The target was a bacterial DsrE/DsrF-like family protein, and its site comprised the N-terminal segment together with nearby helices and a loop.

Target sequence: MTDPITFTRHATILSSNIMQDTAILFTNEGLGQADRALRLKLAENFLLTLVENDTPPKSILFYGDGVKLCIVGSNCIDALLLLQEAGVPLILCRTCLEYYGLIDRVVVGQIGNMLQITEAMKSAGKVITV

The starting binder was a nanobody: QVQLVESGGGLVQAGGSLRLSCAASGYRFNLYAVGWFRQAPGKEREGVAAMKGLSGSTLYADSVKGRFTISRDKGKNTVYLQMDSLKPEDTATYYCAAGPGRLYRESFTHWGQGTQVTVSS

Co-folded model of the target and the binder:
């Protein structure tokens, strides 16, 4: 079944000007270095701004403590679900999840391996660690 | 499961006004982009108005600018379309839609069943 509905707002211009070339990497439970509550608040705020960005990131990658943003109870789940629904690949490090015993607690994103994460970094024009 | 229910349609004389409502059940509107689309018999469904969830930025079709206003009440998980100075050309089934983030056609992934608006001469 085809839904031909088009809500065109600069669709041609946006297609020609979209620069989807950035991978975002979370290595920490939160954004940057700060008290845990602040890091988590900033991570949520940052992810929500990406939800509304006309130029979404190519992917979002998680290893180390970063995988903890994607498990049940995280304050980032709503924003990450919106990004995933919008088509942004979210890739979590399996080794990290196994180390922390969190495999069964993942609620968003796909569990990958370091090869997949490395390939995502290499195929991006820019990797931003946040 | 996300459900969107439109109400407020009806028959109105040209020059009149109507206010459409869209109530969400079972999910949060506050983060989703929302929009109104319409489809007249024999025509393709077209965008009418949309609003981003976080920023509140709006977009209107040229044919309705100045006459229609999209708004939302975050406390009630409800979106409105105020339609003023209605014309017979506005006659259509109006659909509420929601989706993540951007105001592109691909972004609207949840749809209501529609409400009929008929504008008579």

All structures and binding effects described here were computed, not measured. Residues are numbered sequentially along each chain, without an antibody numbering scheme.

Initially, the binder's CDR1 lay against target L48, D78, L82 and E85, and CDR2 met F7, L48, E52 and D54. CDR3 reached from target N53, D54 and P56 to L82, E85 and A86. Each mutant was compared with the incumbent, the best design up to that point.

Due to L54->Y and S55->G in CDR2, the predicted interaction was severely undermined. Binder L54 had packed against target L48 and E52, and S55 had hydrogen-bonded to E52. The mutant could not be placed reliably. Crowding by tyrosine or loss of the serine hydroxyl could have been responsible.

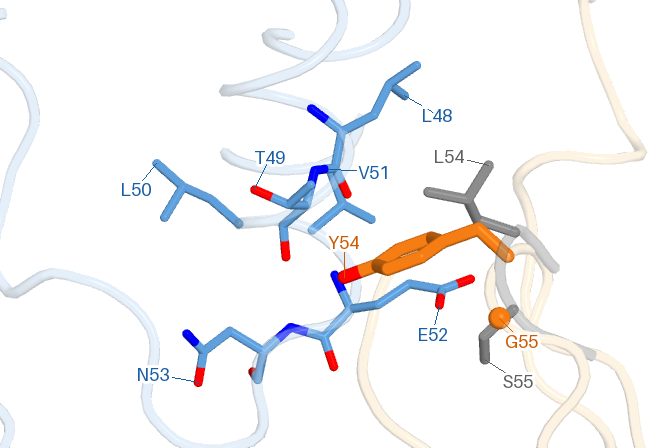
L54->Y and S55->G overlaid on the earlier pose near target L48 and E52, with old side chains gray, new ones orange and target residues blue. In every panel, a dashed line is a polar contact in that particular model; some don't hold up in repeat predictions, and the text doesn't count them.

With K52->L and L59->P in CDR2, the binder was predicted to bind far more loosely. K52 had formed a salt bridge with target D54 and a hydrogen bond to the E52 backbone, while L59 had rested on target F7. No dependable pose emerged. Leucine cannot make those polar contacts, and proline may have distorted the strand.

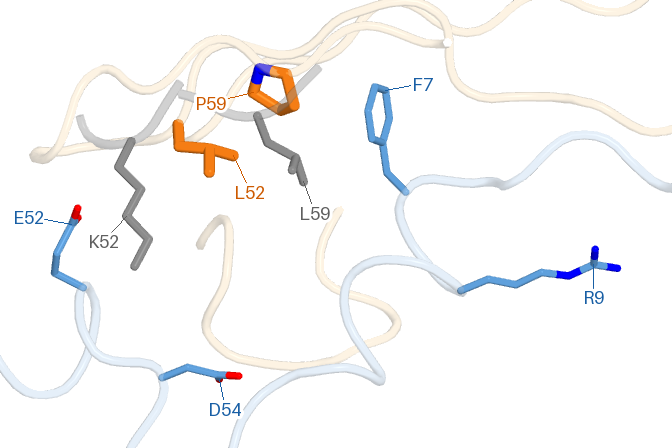
K52->L and L59->P with target F7, R9, E52 and D54.

Engineered into the incumbent, Y27->N in CDR1 and S107->D in CDR3 tightened predicted binding. Neither original residue had touched the target consistently, nor did N27. D107, however, formed a salt bridge with target R9, as did neighboring binder E106, while binder K52 lost its bridge to D54. Charge pairing at R9 plausibly explained the gain, although neither substitution was tested alone. Both were carried forward.

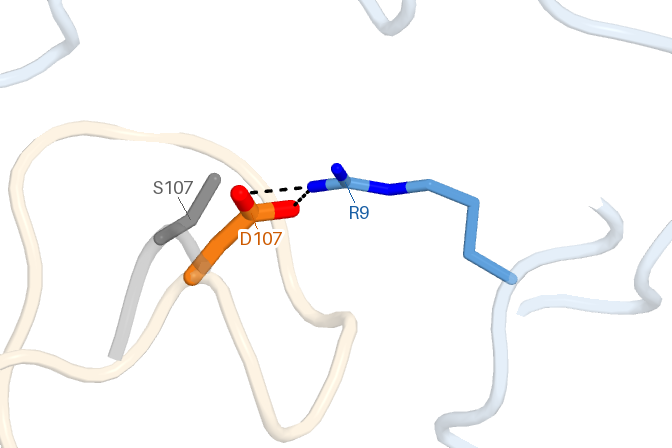
S107->D with target R9.

The modelled grip of the mutant bearing R28->F in CDR1 and E106->I in CDR3 was far looser than before. R28 had formed a salt bridge with target D78, and E106 with target R9. Hydrophobic side chains could supply neither pairing, which may explain why no reliable pose was found.

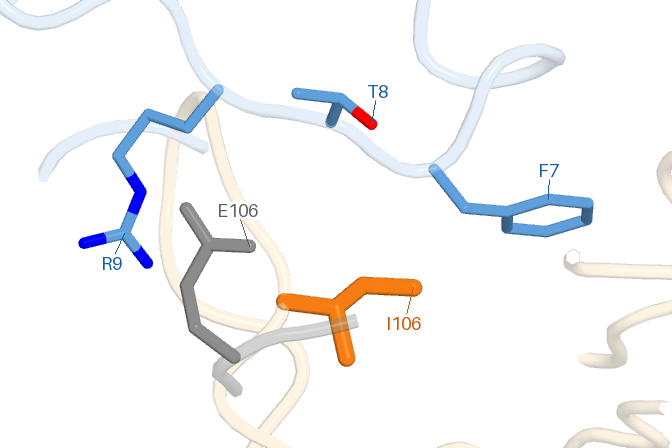
E106->I overlaid on the earlier pose beside target F7, T8 and R9.

R102->W in CDR3 greatly undermined the computed interaction. Despite lying near the like-charged target R9, the arginine had packed along N53, D54 and P56 and hydrogen-bonded to the D54 backbone. The tryptophan mutant had no convincing pose, suggesting that this polar loop suited a flexible cation better than a broad, rigid ring.

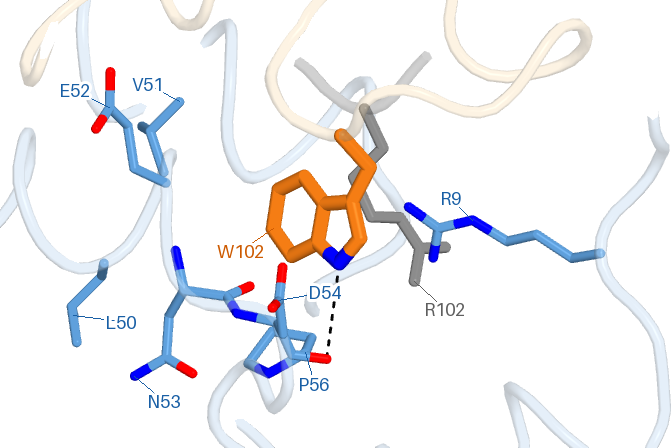
R102->W with target R9, N53, D54 and P56.

Given K52->N in CDR2 and L103->Y in CDR3, the binder was expected to hold the target much more loosely. K52 had packed against target E52, whereas L103 had only grazed F7. The complex could not be modelled with confidence. Asparagine may have lacked the reach and charge of lysine, but the tyrosine could also have contributed.

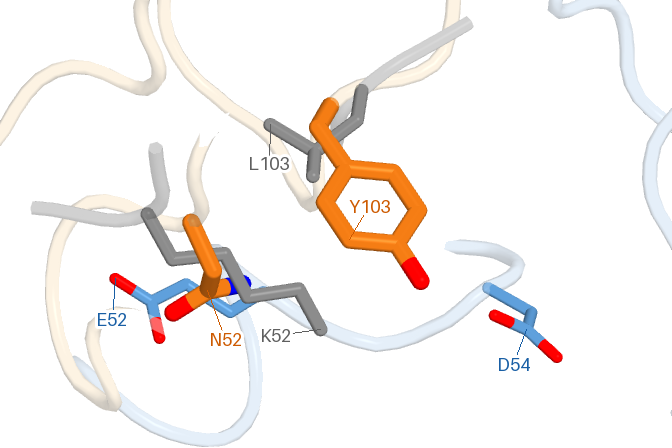
K52->N and L103->Y with target E52 and D54.

Introduced into CDR3, Y104->F preserved predicted binding. Tyrosine had packed against target F7, T8 and R9, and phenylalanine contacted F7, R9 and D54. The hydroxyl thus appeared dispensable, and the incumbent was retained.

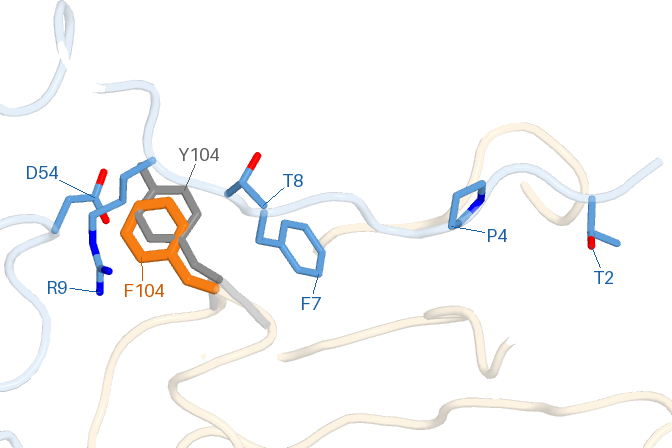
Y104->F with target F7, T8, R9 and D54.

The mutant combining R28->P and E106->I had a far weaker predicted grip. The salt bridges to target D78 and R9 were again forfeited, and no trustworthy pose resulted. E106->I was shared with the earlier R28->F mutant, but so was removal of R28, leaving their contributions unresolved.

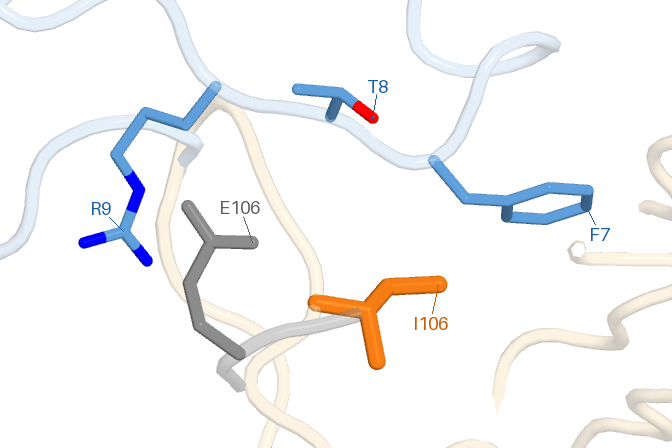
E106->I superimposed on the earlier pose near target F7, T8 and R9.

S55->R in CDR2 and R105->I in CDR3 left the computed interaction essentially undisturbed. R55 replaced the serine's hydrogen bonding to target E52 with salt bridges to D3 and E52. I105 formed a backbone-to-backbone hydrogen bond with target F7, where R105 had made no persistent contact. The new contacts brought no net benefit, and neither substitution was kept.

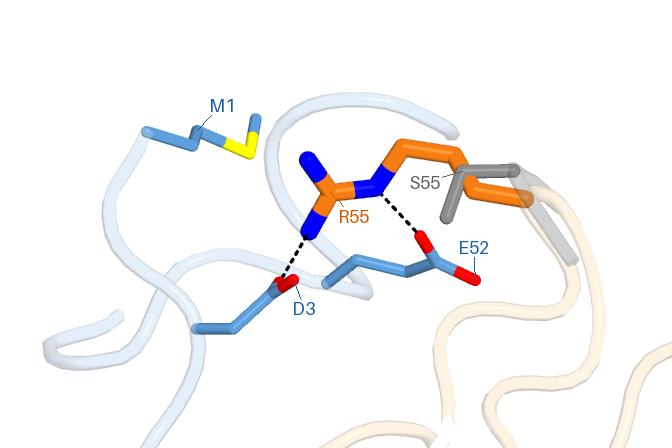
S55->R with target M1, D3 and E52.

With R102->K, the binder was predicted to bind much like the incumbent. Lysine still lay near target R9 and packed against N53 and D54, but lacked the P56 contact and the hydrogen bond to the D54 backbone. A long, flexible cation apparently sufficed. Arginine was retained.

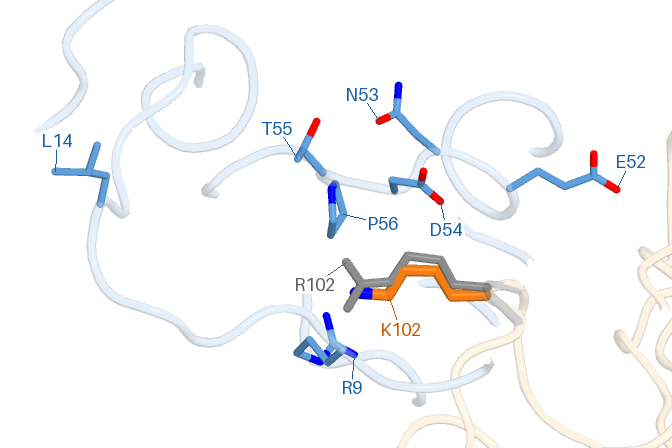
R102->K with target R9, N53, D54 and P56.

Built into CDR3, L103->I maintained predicted binding. Like leucine, isoleucine only brushed target F7, consistent with a peripheral side chain. Gains and losses among other contacts seemingly balanced, and the substitution was not adopted.

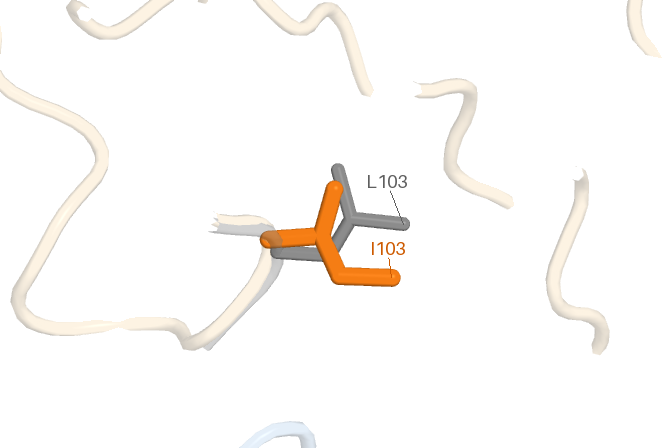
L103->I, with no target residue near enough to be drawn.

The modelled grip of the L54->V mutant was tighter than before. Valine kept the packing against target L48 and E52 and the hydrogen bond from its own backbone to E52. The backbone of binder G53 regained a hydrogen bond to E52, although binder T109 lost one to E85. The smaller side chain may have let CDR2 settle more closely. This mutant became the incumbent.

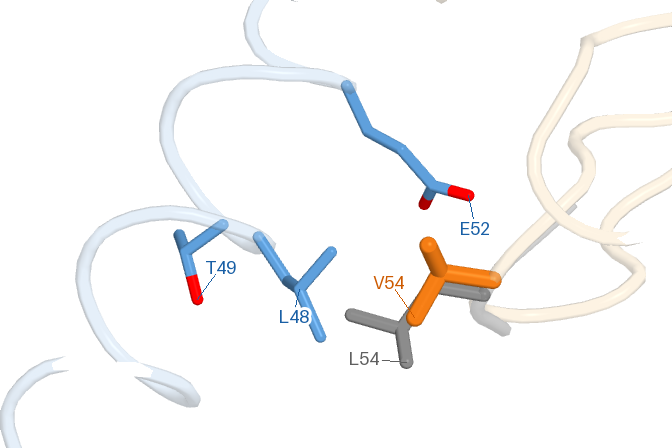
L54->V with target L48, T49 and E52.

After L59->Y in CDR2, the predicted interaction was largely undisturbed. Leucine had packed against target F7, whereas tyrosine met T2 in a shifted pose. Binder T109 regained its hydrogen bond to E85, while G53 lost its bond to E52. The exchange appeared neutral, and leucine stayed.

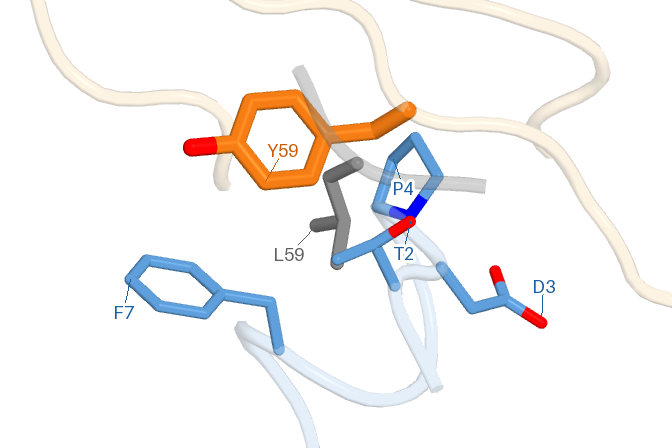
L59->Y with target T2, D3, P4 and F7.

With N30->D in CDR1 and Y104->F in CDR3, the binder was computed to bind more tightly. Position 30 made no lasting contact before or after. F104 kept the tyrosine's contacts with target T12 and D54 and exchanged F7 for T8 and R9. Binder N27 gained a hydrogen bond to target D78, and the R105 backbone gained one to the F7 backbone. Y104->F alone had been neutral in an earlier incumbent, so the gain may have depended on D30 or on the combination with V54. Both substitutions were carried forward.

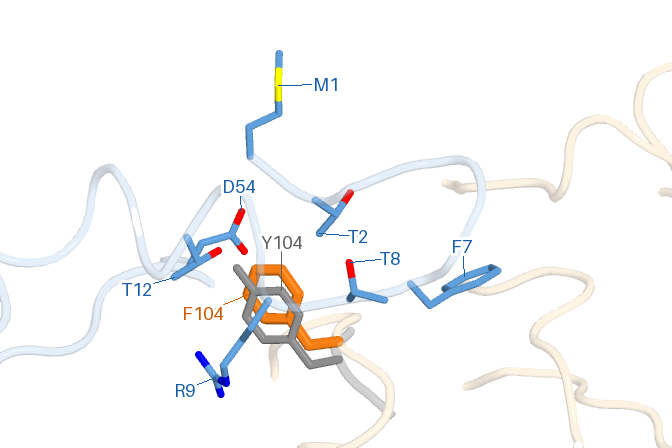
Y104->F with target F7, T8, R9, T12 and D54.

Engineered into CDR3, F104->E and R105->S loosened predicted binding. E104 kept none of the ring's packing against target T8, R9, T12 and D54, and S105 touched I5 instead of bonding to the F7 backbone. The pose shifted, and binder E106 lost its salt bridge to R9. Loss of the aromatic ring was a plausible cause, though it was not isolated.

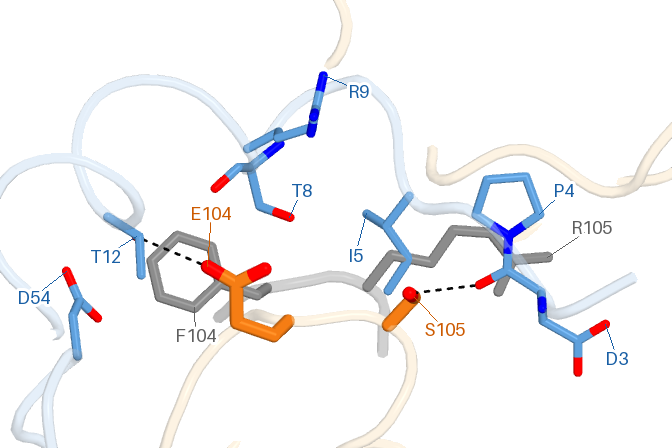
F104->E and R105->S with target I5, T8, R9, T12 and D54.

The predicted grip of the L103->P mutant was far looser than before. Proline, like leucine, scarcely reached target F7, and only the packing of binder E106 against R9 was lost. These contacts did not account for so large an effect. Since isoleucine had been tolerated, proline may have strained the CDR3 backbone.

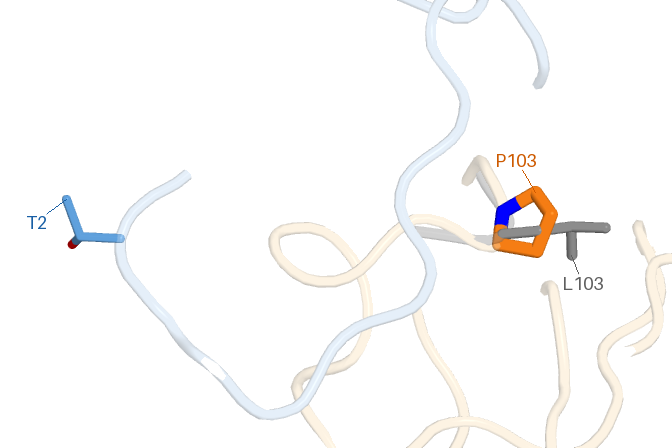
L103->P with target T2.

Due to Y32->H in CDR1, the computed interaction was undermined. Tyrosine had packed against target L82 and E85 and hydrogen-bonded to E85. Histidine retained only the L82 contact, probably because it was too short to reach the carboxylate. The incumbent stood.

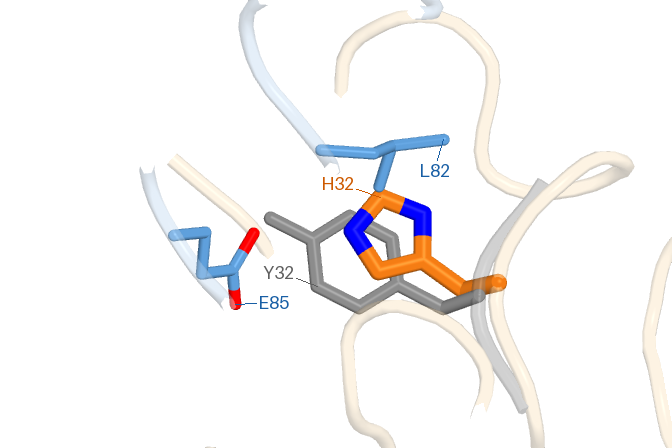
Y32->H with target L82 and E85.

The best design overall carried Y27->N, N30->D, L54->V, Y104->F and S107->D. It had a confidently modelled interface and was predicted to bind far better than the starting nanobody.

Final sequence: QVQLVESGGGLVQAGGSLRLSCAASGNRFDLYAVGWFRQAPGKEREGVAAMKGVSGSTLYADSVKGRFTISRDKGKNTVYLQMDSLKPEDTATYYCAAGPGRLFREDFTHWGQGTQVTVSS

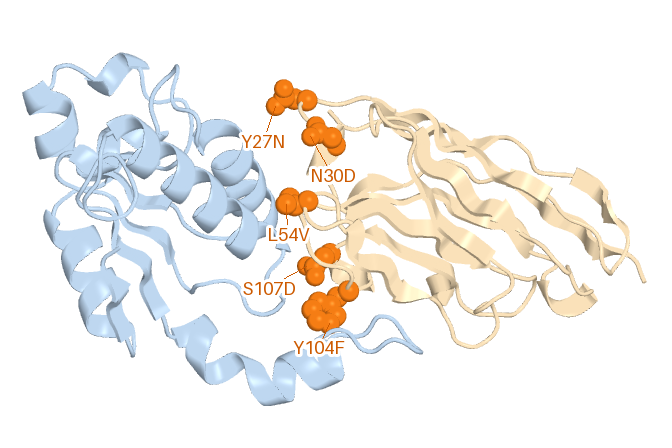
The final complex, with the target pale blue, the binder pale orange and side chains differing from the start shown as orange spheres.

Overall, the predictions favored a binder that paired the target's charges and covered its hydrophobic patches. In CDR3, this meant acidic residues at 106 and 107 facing target R9, an aromatic ring at 104 beside R9 and T12, and arginine or lysine at 102 along N53 and D54. In CDR2, the preferred arrangement placed a compact hydrophobic residue at 54 against target L48, with K52 and a hydrogen-bond donor at 55 engaging E52. In CDR1, it placed R28 and N27 against target D78, and tyrosine at 32 across L82 and E85. Binder L31 and P100 also covered target L82, but were never varied.

The predictions disfavored tryptophan at binder position 102, proline at 103 and histidine at 32. They also argued against removing the charges at 28, 52 and 106, placing tyrosine at 54 or making 104 acidic, although that evidence came only from paired substitutions.